The target was a nucleoside 2-deoxyribosyltransferase from Bacteroidota, and the binder was a nanobody. The site spanned a short helix, a strand, their neighbouring loops and a long helix near the target's C-terminus. All structures and binding outcomes described here were computed, and none was measured.

Target sequence: MKAYISISYQKRRSLNTAITAIMTVLEEHQIESLVFVDQHKFEPEQEQEMMQAALASLDQCDILIAETSHKGIGIGIEAGYAKAKQKPVVYLRHKESEHSTTLSGVSDYAVIYKSADDLQQQLHNVVKEILLQPVAVASNS

Starting nanobody: QVQLVESGGGLVQAEGSLRLSCLVSGDDFEYSTLGWYRQAPGKQREFVARINFNDRPTYADSVRGRFTISKDNSKKTLYLQMGSLQPEDTAVYYCRLLGRGEYWGQGTQVTVSS

Here is the predicted structure of the unmutated complex.
């Protein structure tokens, strides 16, 4: 199982503590993490190649986790794509950051965290629930 | 810190209706996954209904079409509207919140007489 971590490219470095916390929880659940902005470098003129690669990578993932403490149009595109592909979408942000009505509106779960430990506690429970969903959701929807 | 208090249980005749309520105290209600579970004597606790923070419900097959889960964010209250009740619906009903932790209410007894 693989999770796509969607984050602001411009603010990636300021989110290192949060991304580390997310990856720690995913590893505990034996879920491979993909931080797309960490794996690829694209020049500004390569916008089409970048988005094609991002969506192709997301096609190979089962879960999208949107860290939205710093908003980005790319995060919205990726979350909308994941939702259209019926992949679980987790809306995740620091409690002091701005709320995103758009990201919240397409997401299935939310983690509004106050610290890295709080993030891990909440995300652990969300991941457990996602892993159980296919049995209950498939029979009940 | 998070507390869940169920109410609305009681004795009802078959084919009757009840509405359960679960008042949540704490700051996680709106963005949490909320649900109802039940446990009949001598049985394991079983899933009844779940509602995600985005108001999308999921039901166990045994209650689909008869029960409706809903919530009111302003009142921090989770509801279960139970209709067409049968004796096999007799159980203790538990409210559950999944957020920073997993929290359960004390349960409310529902008894359906024939």

Residues are numbered sequentially along each chain, without an antibody numbering scheme. At the start, the binder's CDR1 and CDR2 lay against the target's strand around Ala110, while CDR3 followed the long helix from Asp118 to Glu129. Each design was made from the best one so far, called the parent.

After G101P, the binder showed a large predicted loss in affinity relative to the parent. Gly101, in CDR3, had only grazed the target's Asn125, and with proline no reliable complex was obtained. Proline restricts the backbone, so the loop may have needed a shape that glycine allowed.

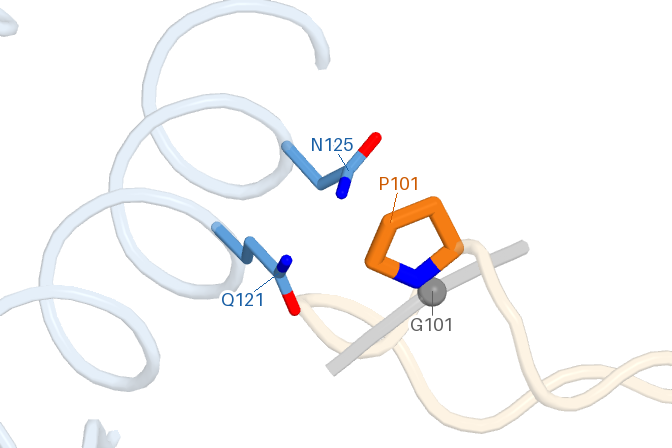
G101P is shown near the target's Gln121 and Asn125, with the old side chain gray, the new one orange and target residues blue. These views use one predicted model apiece and draw its polar contacts as dashes; some don't hold up in repeat predictions, and the text doesn't count them.

Compared with the parent, the binder carrying N54Y showed a large loss of predicted affinity. Asn54, in CDR2, had hydrogen-bonded to the backbone of the target's Gly105 and Ser107. The tyrosine design could not be placed confidently, perhaps because a rigid, bulky ring fitted poorly there.

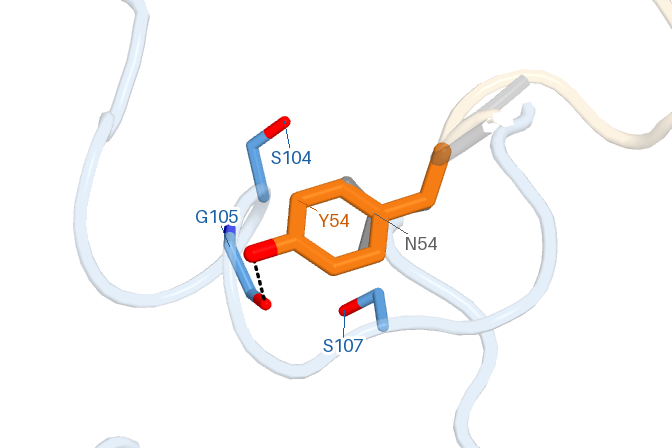
N54Y is shown with the target's Ser104, Gly105 and Ser107.

The R100S design was predicted to be a weaker binder than the parent. Arg100, in CDR3, had rested against the target's Asp118 and Gln122 and formed a salt bridge with Asp118, despite the like charge of the target's Lys114 nearby. Serine has neither that reach nor that charge, which may explain why its binding mode was uncertain.

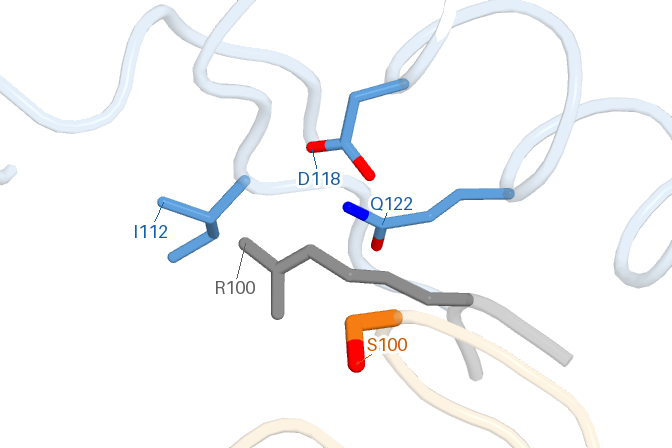
R100S is shown with the target's Ile112, Asp118 and Gln122.

Relative to the parent, L98Q seemed to disfavor complex formation in the prediction. Leu98, in CDR3, had lain against Asn125 and Glu129 on the target's long helix, and glutamine gave no dependable arrangement. Polar residues have nonpolar stems, and these probably suited a hydrocarbon neighbour better than an amide.

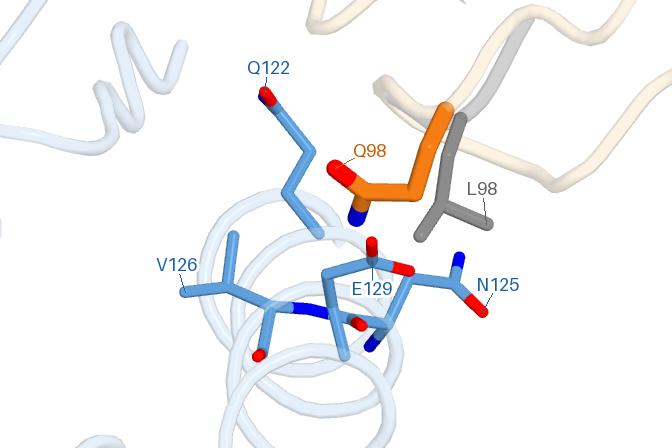
L98Q is shown with the target's Gln122, Asn125, Val126 and Glu129.

The Y59N design roughly kept its predicted affinity, and the parent was retained. Tyr59, in CDR2, had only brushed the target's Asn140, and asparagine made no lasting contact. Elsewhere, the binder's Arg100 gained a backbone hydrogen bond to Gln121, while its Asn54 lost the bond to Gly105. The ring evidently contributed little.

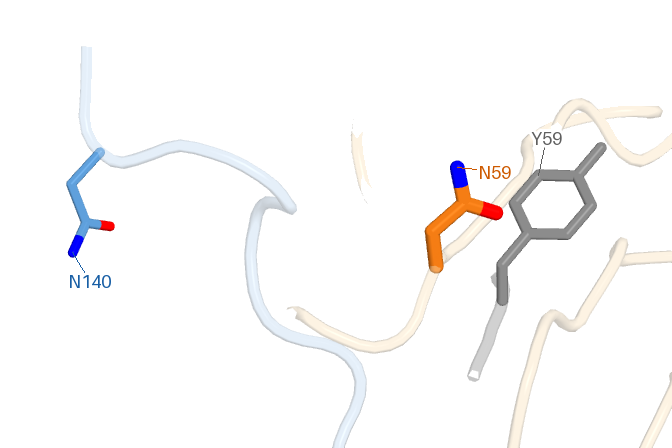
Y59N is shown with the target's Asn140.

The binder carrying T33N and L98V outperformed the parent in predicted binding, and both substitutions were carried forward. In CDR1, Asn33 settled against the target's Tyr109, which threonine had scarcely reached. The smaller, still nonpolar Val98 kept leucine's contacts with Asn125 and Glu129. The binder's Arg100 gained a backbone hydrogen bond to Gln121, although its Arg50 lost a salt bridge to Glu129 and its Asn54 lost the bond to Gly105. Neither substitution could be credited alone.

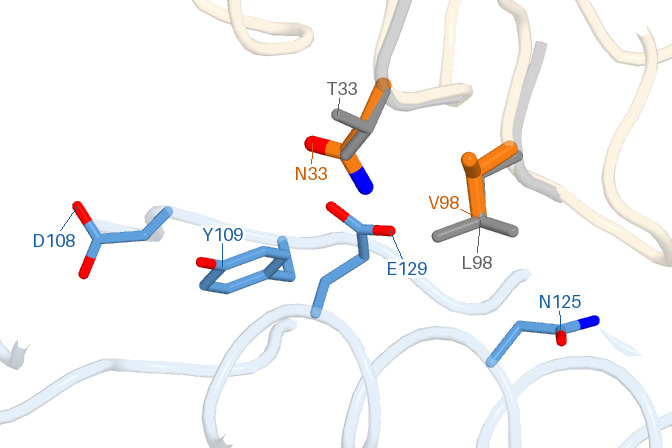
T33N and L98V are shown with the target's Asp108, Tyr109, Asn125 and Glu129.

After N54E, the binder showed a large predicted gain in affinity and became the new parent. Asn54 had been bonding to the backbone of the target's Ser104 and Ser107. Glu54 instead hydrogen-bonded to His99 and Ser104 and nestled against Thr101, Ser104 and Gly105. Longer than asparagine and more flexible than tyrosine, glutamate plausibly brought its hydrogen-bond acceptors within reach of these donors.

The surrounding interface shifted too. The binder's Asn33 bonded to the backbone of Ala110, its Tyr37 met Glu129 and its Arg50 met Asp108. Its Phe53 left Ser104 and Tyr109, and its Arg56 no longer sat near the like-charged Lys83.

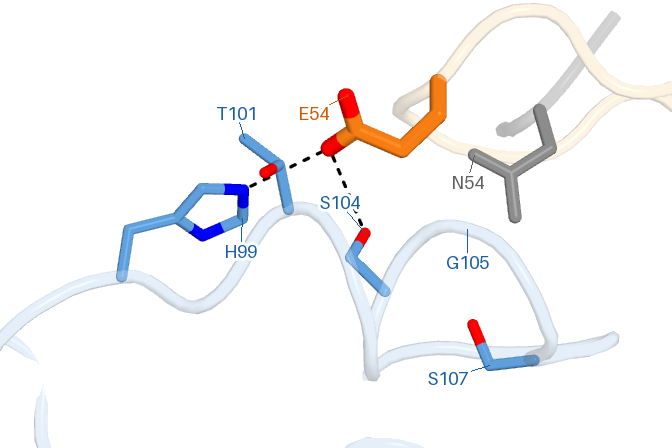
N54E is shown with the target's His99, Thr101, Ser104, Gly105 and Ser107.

Compared with this parent, the binder carrying G99M and R100L showed a large loss of predicted affinity. In CDR3, the backbone of Gly99 had hydrogen-bonded to the target's Asn125, and that of Arg100 to Gln121 and Asn125. No trustworthy complex emerged. Leucine could not replace the salt bridge to Asp118, and methionine may have crowded the helix, but the two effects were not separated.

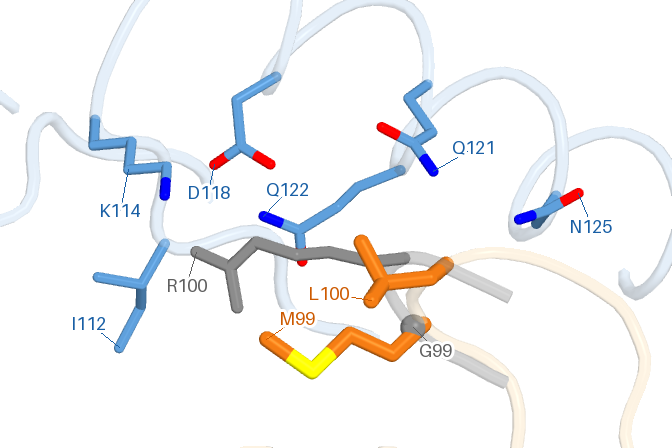
G99M and R100L are laid onto the parent's pose, with target residues including Asp118, Gln121, Gln122 and Asn125.

The design with N33D and R100Q was predicted to be a much weaker binder than the parent. Asn33 had touched the target's Tyr109 and bonded to the backbone of Ala110, and Arg100 had paired with Asp118. The new design found no convincing placement. Aspartate lacks asparagine's side-chain donor and glutamine lacks arginine's charge, so either could have been responsible.

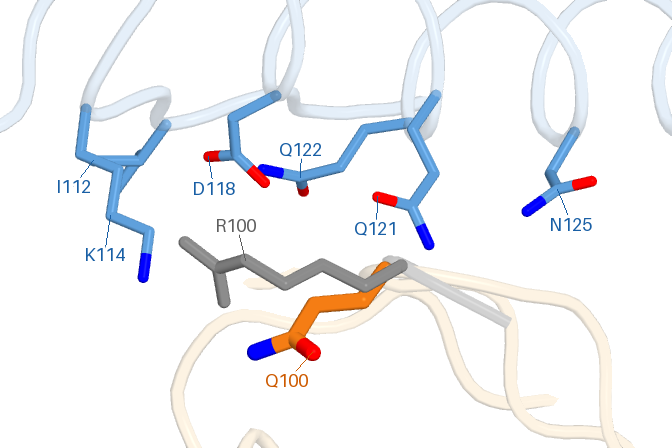
R100Q is laid onto the parent's pose, with target residues including Lys114, Asp118 and Gln122.

Relative to the parent, T58P seemed to strongly disfavor the modelled complex. Thr58, in CDR2, had made only glancing contact with the target's Asp108, and proline made none consistently. The binder's Arg50, Phe53 and Arg100 picked up contacts, but its Tyr37 lost its packing against Glu129, and both its Phe47 and Arg50 lost interactions with Gln133. The cost may have arisen indirectly, through the binder's own shape.

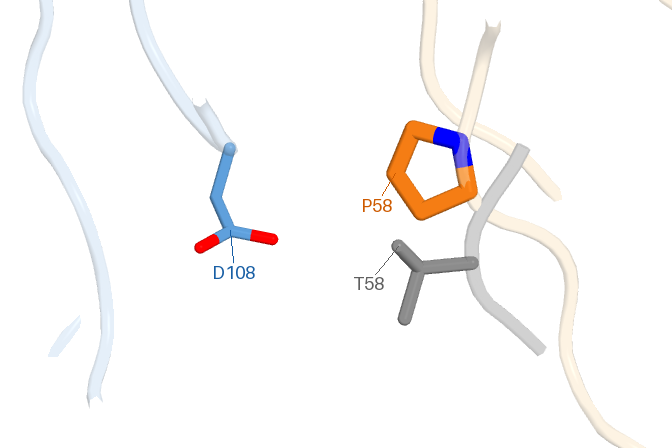
T58P is shown with the target's Asp108.

The design with R96T and G99P lost a great deal of predicted affinity. Arg96, in CDR3, had formed a salt bridge with the target's Glu129, and the backbone of Gly99 had bonded to Asn125. No reliable binding mode remained. Threonine removed the charge, while proline stiffened the loop and removed a backbone NH, and either might have sufficed.

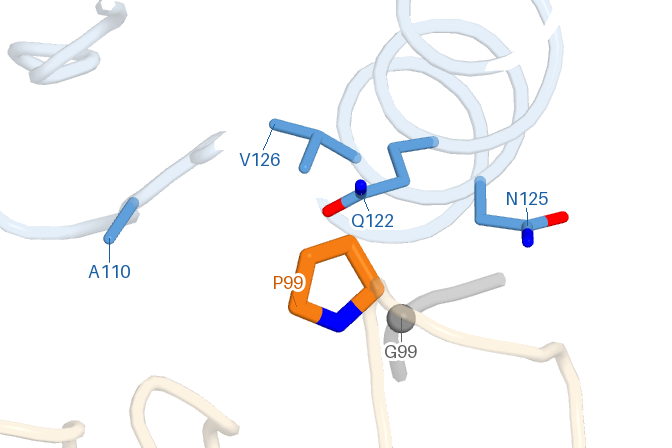
G99P is shown with the target's Ala110, Gln122, Asn125 and Val126.

The binder carrying T58A fell far below the parent in predicted binding. Its placement on the target was uncertain, and threonine's marginal contact with Asp108 did not explain so large a loss. Taken with the proline result, this suggested that Thr58 supported the local structure of CDR2.

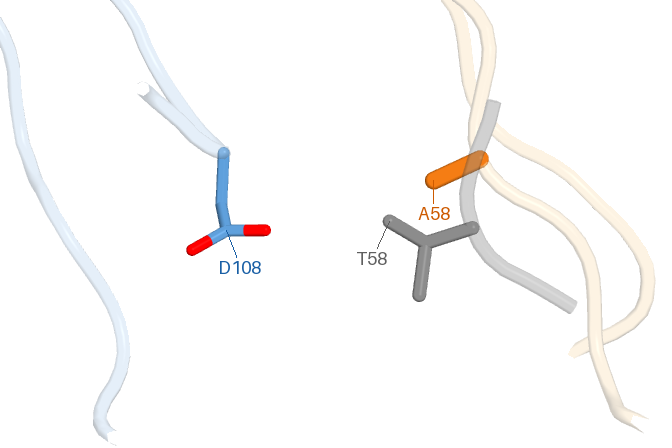
T58A is shown with the target's Asp108.

After F53L, the binder showed a predicted gain in affinity and became the parent. Leu53, in CDR2, sat against Ala110 and Ile112 on the target's strand, just as phenylalanine had. The unchanged contacts did not explain the gain, though leucine may have fitted this small hydrophobic patch more comfortably.

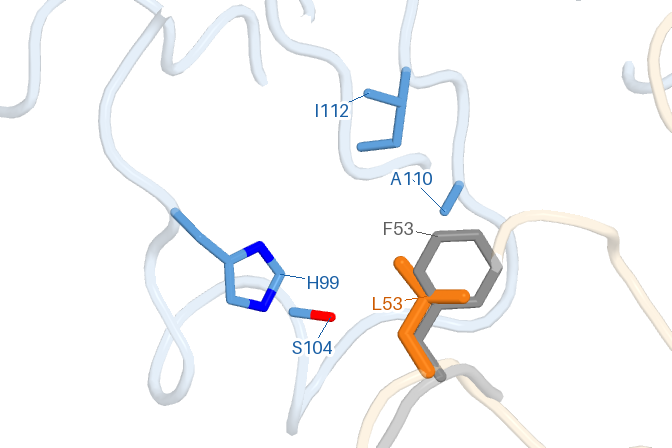
F53L is shown with the target's His99, Ser104, Ala110 and Ile112.

Compared with the parent, the binder carrying V98H and E102D showed a large loss of predicted affinity. Val98 had contacted the target's Asn125, Val126 and Glu129, whereas histidine kept only Val126. Glu102, also in CDR3, had formed a salt bridge with Lys128, whereas the shorter aspartate merely skimmed Asn125. The binder's Tyr37 also lost its hydrogen bond to Gln133, and its Leu53 parted from Ile112. Both substituted positions gave up contacts, so the loss could not be assigned to one.

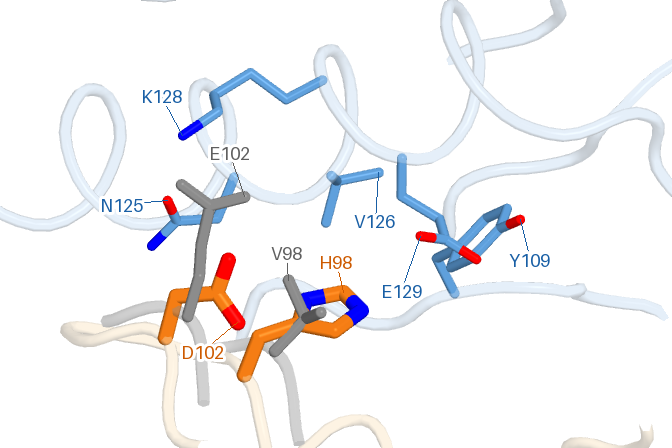
V98H and E102D are shown with the target's Tyr109, Asn125, Val126, Lys128 and Glu129.

The design with L53I and V98A was predicted to be a far weaker binder than the parent, and it yielded no dependable complex. Leu53 had covered the target's Ala110 and Ile112, and Val98 had lain along the long helix. Isoleucine branches closer to the backbone and alanine fills less space, so either could have spoiled the fit.

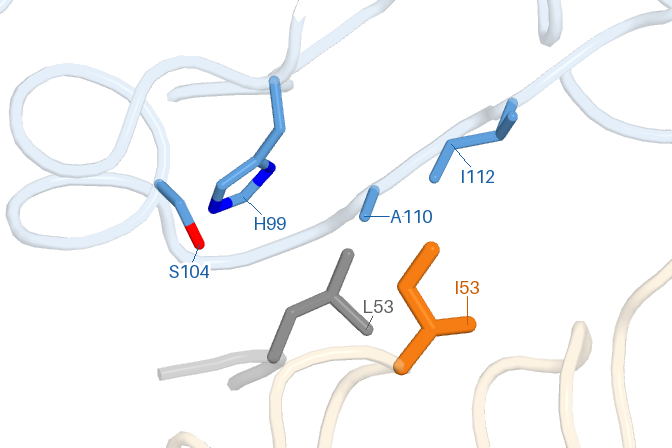
L53I is shown with the target's His99, Ser104, Ala110 and Ile112.

The best design overall carried T33N, F53L, N54E and L98V. It had a confidently modelled interface and was predicted to bind far better than the starting nanobody.

Final sequence: QVQLVESGGGLVQAEGSLRLSCLVSGDDFEYSNLGWYRQAPGKQREFVARINLEDRPTYADSVRGRFTISKDNSKKTLYLQMGSLQPEDTAVYYCRLVGRGEYWGQGTQVTVSS

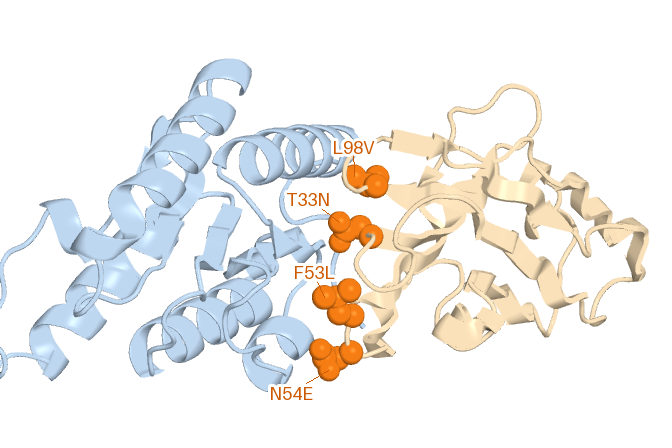
The final complex is shown with the target pale blue, the binder pale orange and the side chains that differ from the start as orange spheres.

Around the target's strand and short helix, the predictions favored a flexible acidic side chain at binder position 54, reaching His99 and Ser104, and leucine at 53, against Ala110 and Ile112. The binder's Asn33, Arg50 and Asn52 supplied further polar contacts there, and its framework residues Tyr37 and Phe47 engaged Gln133. Along the long helix, the favored design placed a modest aliphatic side chain at 98, kept Gly99 close to Asn125, and formed three salt bridges: binder Arg96 to Glu129, Arg100 to Asp118 and Glu102 to Lys128. Of these, only Arg100 was replaced on its own.

The predictions disfavored tyrosine at binder position 54, glutamine at 98, proline at 101 and removal of the charge at 100. They also favored keeping Thr58, even though it hardly met the target.